# Nanobody mutations at the interface with a ChsH2 OB-fold protein

The target was a ChsH2 C-terminal OB-fold domain-containing protein from Betaproteobacteria.

Target sequence: MYVAPYPLWSPEPDAGLLASRAADTGELIFPAFPDASPLAARHAPVALPSIGEVYSFTVIHPTAKSGLAPYALGYVDLPGPVRIFGRLQGKARPAIGERYRAVPDEQFGYVFEAVEGASA

Starting nanobody, numbered sequentially: QVQLQESGGGLVQPGGSLRLSCAASGSVSNILFMGWYRQAPGKQREQVATIYSNGSTYYADSVKGRFTISRDNAKNTVYLQMNSLKPEDTAVYYCNAFYFVSSREVERSWGQGTQVTVSS

Co-folded model of the target and the binder:
Amino acid sequence: MYVAPYPLWSPEPDAGLLASRAADTGELIFPAFPDASPLAARHAPVALPSIGEVYSFTVIHPTAKSGLAPYALGYVDLPGPVRIFGRLQGKARPAIGERYRAVPDEQFGYVFEAVEGASA
Amino acid sequence: QVQLQESGGGLVQPGGSLRLSCAASGSVSNILFMGWYRQAPGKQREQVATIYSNGSTYYADSVKGRFTISRDNAKNTVYLQMNSLKPEDTAVYYCNAFYFVSSREVERSWGQGTQVTVSS
Repeated sequence: MYVAPYPLWSPEPDAGLLASRAADTGELIFPAFPDASPLAARHAPVALPSIGEVYSFTVIHPTAKSGLAPYALGYVDLPGPVRIFGRLQGKARPAIGERYRAVPDEQFGYVFEAVEGASA
Repeated sequence: QVQLQESGGGLVQPGGSLRLSCAASGSVSNILFMGWYRQAPGKQREQVATIYSNGSTYYADSVKGRFTISRDNAKNTVYLQMNSLKPEDTAVYYCNAFYFVSSREVERSWGQGTQVTVSS
């Protein structure tokens, strides 16, 4: 398992990715500062909502010899707001504005999966 | 799967100290974080202290500066050093591990709990 150099996931039940909110500006920083950091004193930890919207993406087409299927990478805007880069999964091709959910991933720490039943 | 064994609870006077231990066994290489939660009678279970696999820590505001979580990687054991104990720290303390059961599925394991009572 890859070990991230900083905490990625909130320990709170039903929580999403972990960010730091600046006390003076309200700005969110991802990934969060660890509690031992001097910067943590002027920030509060915040669990992010897990569902956001695709801001931008690209689809990578590996060579046929690799045996790998195409995959998507992109930025997702989570409420807060905060823009997070990650792997986009669950559809062959994402679309700007589509809803994706952050989920834990053993290899990448997190990925974004397409949300079934787009919001009405 | 991850199994957890807690120890170290007891009765202590206000201002005293206790050290809780939680030994993890089973699929311990898949653990993202371990930590301590507590539940007082009539109250909801609350997060107390968490240690991530990278060593980062995360504390509830009510225990910052008084409690310290640490880990012995060789023993797969986490410790909670509880100093300057107050009557409001009285609760059943539960160890918890958050871990992968597959590449994208996570689970929590809970210990049986250990009673901490702070009373004159």

All structures and binding effects described here were computed, not measured.

## Loop contacts near target Asp105 and Pro11

The first variant was Y59H+R104Q. Binder Tyr59 in CDR2 had grazed target Asp35, while Arg104 in CDR3 had hydrogen-bonded to target Gln89 and formed a salt bridge with Asp105. The variant was expected to be a much weaker binder than the start and had no reliable pose. Losing the charge pair was a plausible cause, although neither mutation was tested alone.

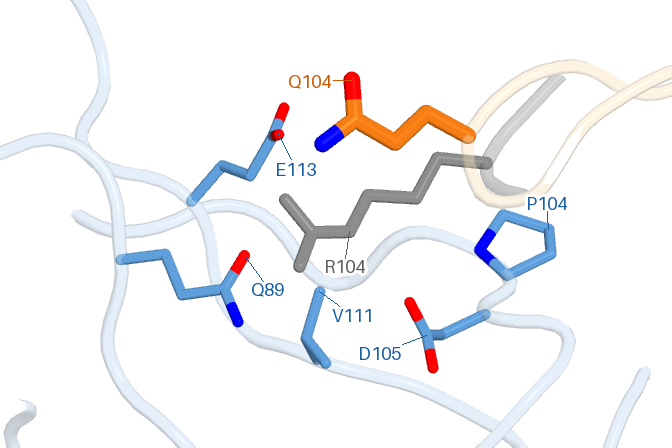
R104Q overlaid on the earlier pose, with the old side chain gray, the new one orange, and target residues including Gln89 and Asp105 blue. In every panel, a dashed line is a polar contact in that particular model; only those that persist from model to model count as bonds in the text.

F33L replaced a CDR1 ring that had rested against target Pro11. The mutation was predicted to be severely damaging, leaving the binding arrangement uncertain. With the neighbors it had in this design, the smaller leucine may have supported the proline too little.

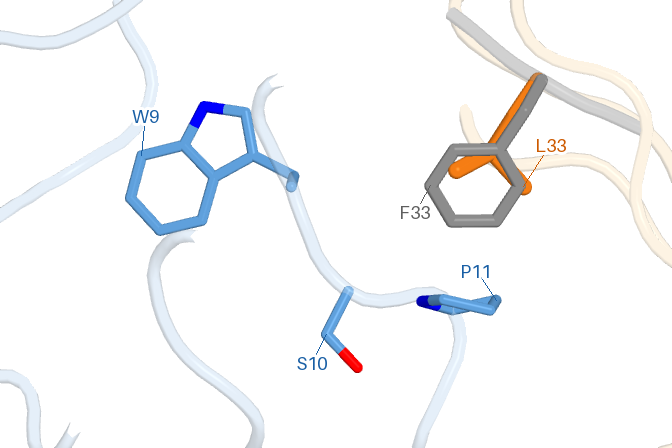
F33L overlaid on the earlier pose beside target Trp9, Ser10 and Pro11.

F100M altered the CDR3 residue that had lain against target Met1, Pro104, Asp105 and Glu106. It was predicted to be very harmful, and no dependable complex emerged. Flexible methionine probably could not cover this patch as a flat ring did.

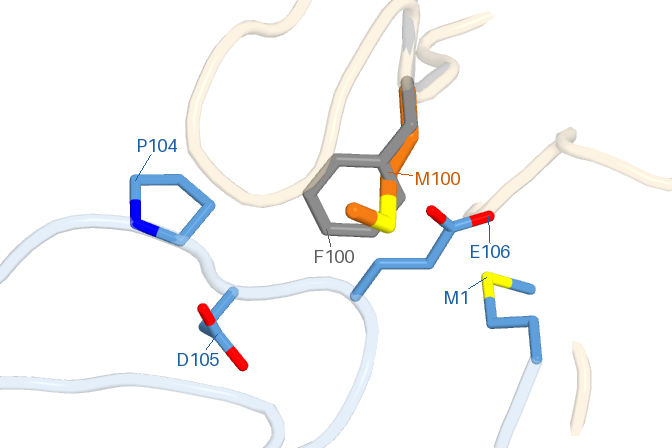
F100M on the earlier pose, with target Met1 and Pro104 to Glu106.

N54S+F100Y changed the same ring along with CDR2 Asn54, which had hydrogen-bonded to the target backbone at Ala4 and Pro5. A far weaker binder was expected, and its placement was unresolved. Serine may have fallen short of the backbone, or the tyrosine hydroxyl may have fitted poorly.

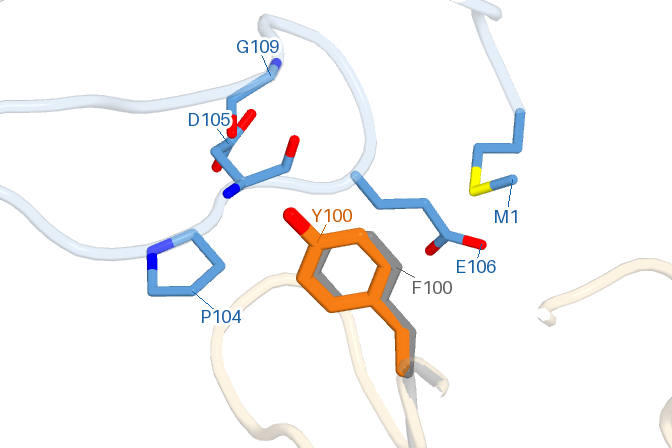
F100Y on the earlier pose, near target Pro104, Asp105, Glu106 and Gly109.

## CDR2 and the surroundings of target Pro11

S56K lengthened a CDR2 residue that had only brushed target Pro7 and Pro34. The change was predicted to be highly damaging and gave no credible pose. Such light contacts did not explain the loss, though a long, charged side chain may have been hard to accommodate.

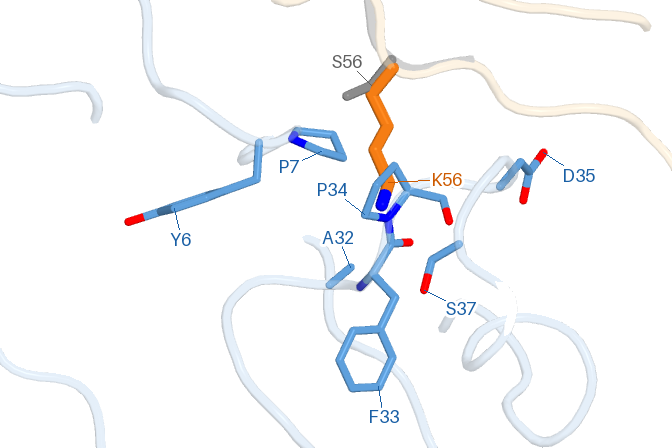
S56K superimposed on the earlier pose, near target Pro7, Pro34 and Asp35.

R108S shortened the CDR3 arginine that had donated a hydrogen bond to the backbone of target Pro11. This variant was expected to be a much weaker binder. Its contacts were uncertain, but serine presumably lacked the reach for that bond.

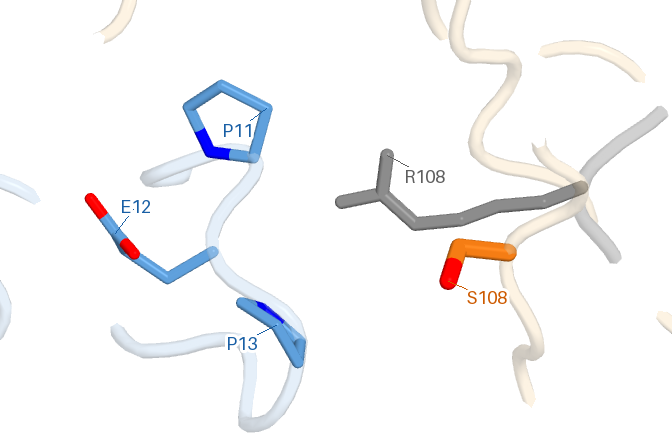
R108S beside target Pro11, Glu12 and Pro13.

Y52A+F100L replaced two binder aromatics. Tyr52 in CDR2 had contacted target Pro7 and Trp9 and hydrogen-bonded to the Trp9 backbone, while Phe100 had covered target Met1 and Pro104 to Glu106. The pair was predicted to be very harmful, with no trustworthy pose. Lost ring packing at either site, or the lost hydrogen bond, could have been responsible.

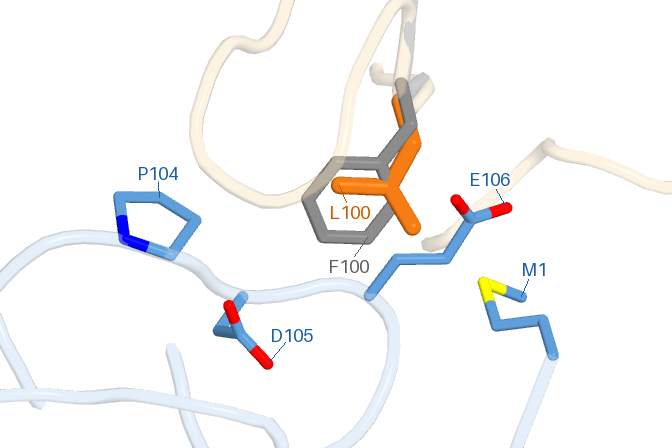
F100L on the earlier pose, with target Met1, Pro104, Asp105 and Glu106.

F33Y added a hydroxyl to the binder ring facing target Pro11. It was predicted to be strongly damaging, and the nanobody could not be placed with confidence. The position may have lacked room or a bonding partner for the polar tip.

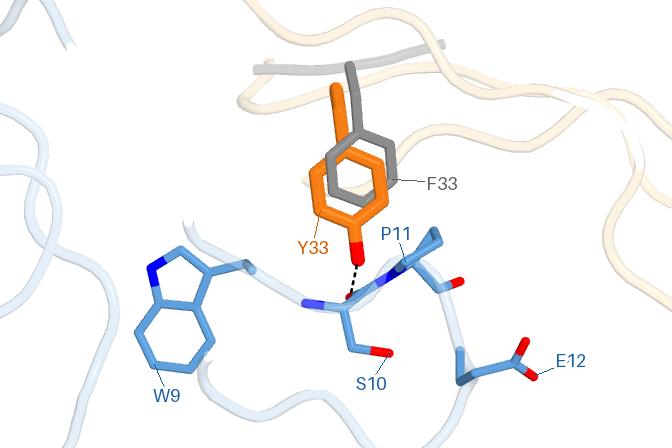
F33Y beside target Trp9 to Glu12.

T57E+Y58R put two charges into CDR2, where Thr57 had skimmed target Asp35 and Tyr58 had pressed against target Pro11 and Pro45. The result was expected to be a far weaker binder and had no settled pose. Glutamate may have been repelled by Asp35, or arginine may have suited the nonpolar prolines poorly.

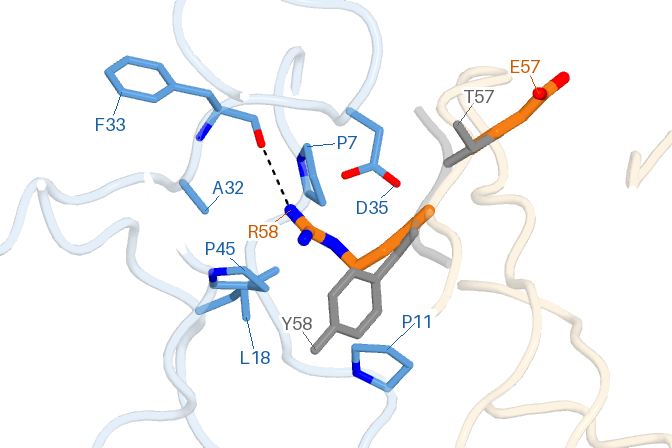
T57E+Y58R with target Pro11, Leu18, Asp35 and Pro45.

R108E reversed the charge of the binder arginine bonded to the target Pro11 backbone. The reversal was predicted to be very harmful, and no reliable complex was obtained. Glutamate cannot ordinarily donate a hydrogen bond to a carbonyl, and nearby target Glu12 may have repelled it. The starting design remained the running best.

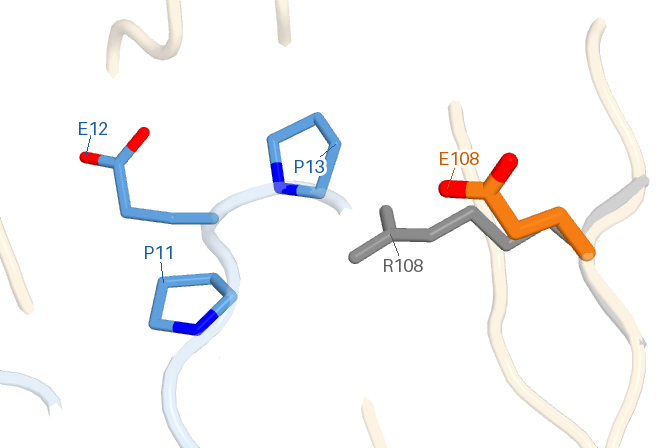
R108E overlaid on the earlier pose, facing target Pro11, Glu12 and Pro13.

## The target's Glu106 loop and proline-rich surface

N30H changed a CDR1 residue in marginal contact with target Met1 and Glu106. It was predicted to be advantageous and entered the running best. His30 hydrogen-bonded to target Glu106, although binder Tyr52 lost its packing against target Trp9. The imidazole probably reached the carboxylate more readily than the shorter amide.

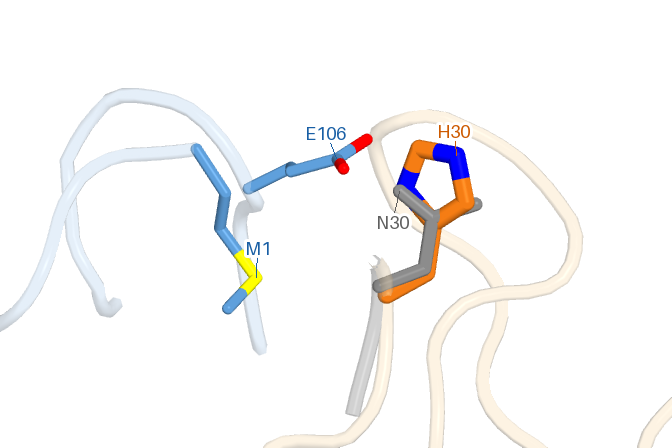
N30H with target Met1 and Glu106.

On that background, F33E put an acid in place of the binder ring against target Pro11. A much weaker binder was expected, with no well-defined pose. Burying a charge against proline, which offers no compensating partner, was the likely cost.

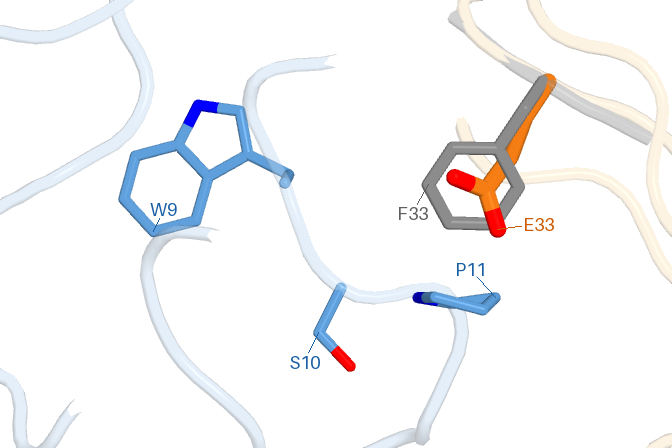
F33E on the earlier pose, alongside target Trp9, Ser10 and Pro11.

Y58L replaced the CDR2 tyrosine that, in the running best, had touched target Leu18 and Pro45. The mutation was predicted to be helpful and was kept. Leu58 lay against target Pro11 and Pro45, suggesting that a compact aliphatic group fitted this nonpolar patch better. Elsewhere, binder Leu32 gained contact with target Trp9 and framework Lys64 formed a salt bridge with target Asp35, while binder Asn54 lost its bond to the target Pro5 backbone.

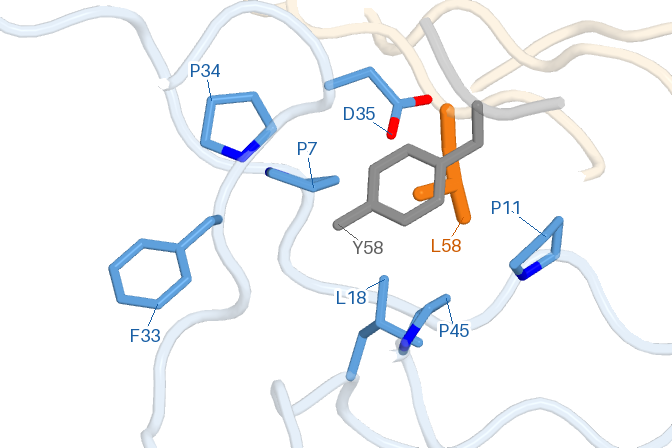
Y58L among target Pro11, Leu18 and Pro45.

S103Y enlarged a CDR3 residue that by then had only glancing contact with target Pro104, Asp105 and Glu106. It was predicted to be tolerated, with essentially no change, and the running best retained serine. Tyr103 hydrogen-bonded to target Asp105, but that bond may have done little more than replace one to water.

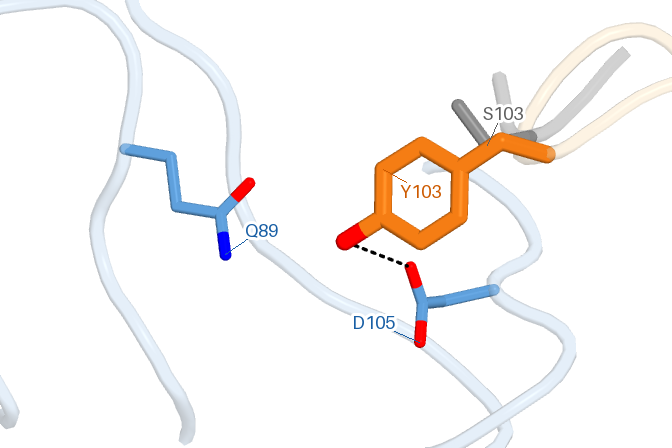
S103Y near target Gln89 and Asp105.

## The target segment from Trp9 to Pro13

Y52I exchanged the CDR2 tyrosine that had leaned on target Pro7 and Trp9 and bonded to the Trp9 backbone. It was predicted to be severely damaging and yielded no convincing pose. Isoleucine has neither a ring nor a hydroxyl, so hydrophobicity alone appeared insufficient here.

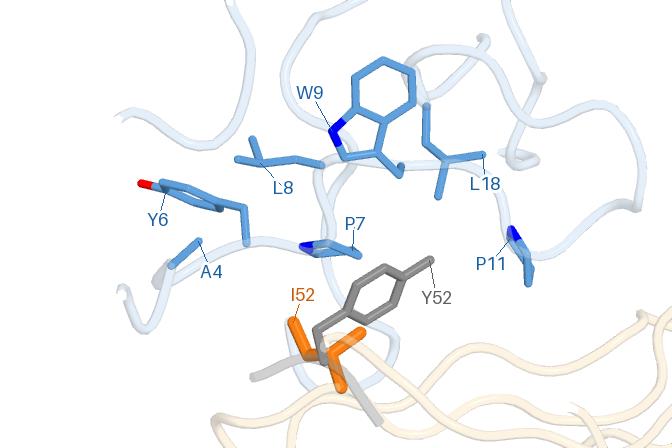
Y52I with target Pro7, Trp9 and Pro11.

F33L was then tried in the design carrying N30H+Y58L, where binder Phe33 still rested on target Pro11. This variant was expected to be a stronger binder and became the running best. Leu33 contacted target Pro11 and Pro13, and binder Phe98 also reached Pro13. Binder Tyr37 and Arg108 left the target Pro11 backbone for Glu12, forming a hydrogen bond and a salt bridge, respectively, while binder Leu32 lost contact with target Trp9.

The same mutation had been predicted to be severely damaging in the starting design. The intervening changes perhaps let this target segment settle differently around the smaller side chain, though their separate roles were not tested.

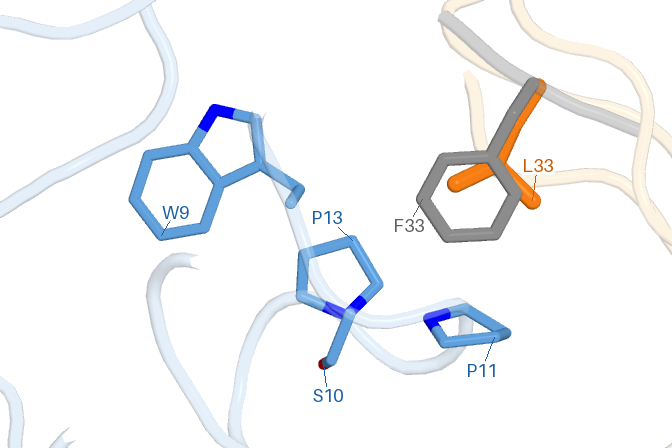
F33L beside target Trp9, Ser10, Pro11 and Pro13.

L32M+F98Y altered CDR1 Leu32, which had touched target Pro104, and CDR3 Phe98, which had lain against target Glu12 and Pro13. The pair was predicted to be advantageous and was carried forward. Met32 spanned target Trp9, Pro13 and Pro104, Tyr98 kept the existing ring contacts, and binder Val106 lost its packing on Pro104. Methionine's reach may have helped bridge two target segments, but neither mutation could be credited alone.

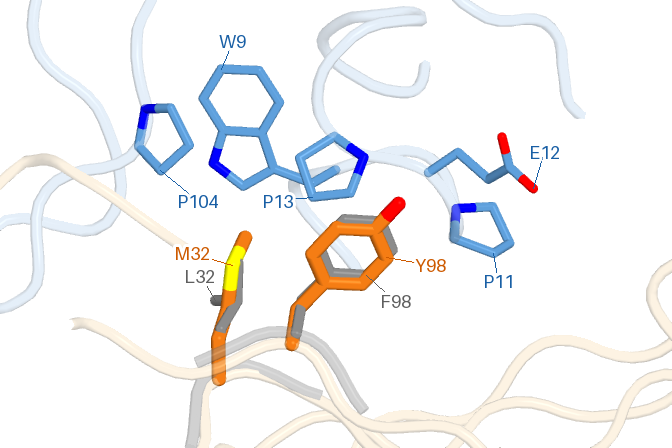
L32M+F98Y with target Trp9, Glu12, Pro13 and Pro104.

## The whole interface

The overall best design carried N30H+L32M+F33L+Y58L+F98Y. It had a confidently modelled interface and was expected to be a much stronger binder than the start.

Final sequence: QVQLQESGGGLVQPGGSLRLSCAASGSVSHIMLMGWYRQAPGKQREQVATIYSNGSTLYADSVKGRFTISRDNAKNTVYLQMNSLKPEDTAVYYCNAYYFVSSREVERSWGQGTQVTVSS

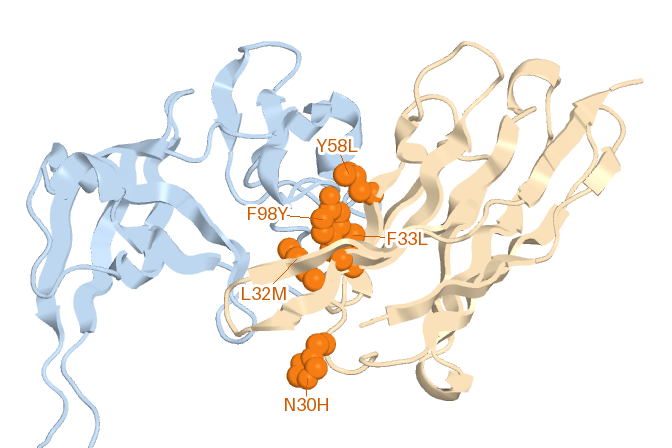
The final complex, with the target pale blue, the binder pale orange and the mutated side chains as orange spheres.

The predictions favored nonpolar packing around target Pro11 and Pro13, supplied by binder Leu33 and Leu58 and accompanied by the jointly introduced Met32 and Tyr98. Leucine at 33 was favored only once N30H+Y58L was present. Aromatic rings remained preferred at binder Tyr52, against target Pro7 and Trp9, and at Phe100, against target Pro104 to Glu106.

Around this core, the favored design met the target's acids with hydrogen-bond donors and positive charges. Binder His30 paired with target Glu106, Tyr37 and Arg108 with target Glu12, Lys64 with target Asp35, and Arg104 with target Asp105. An added hydrogen bond from binder position 103 brought no predicted gain.

The predictions argued against tyrosine or glutamate at binder position 33, isoleucine at 52, lysine at 56, methionine at 100, and serine or glutamate at 108. On the weaker evidence of paired mutations, they also favored retaining Asn54, Tyr59 and Arg104 and leaving positions 57 and 58 uncharged.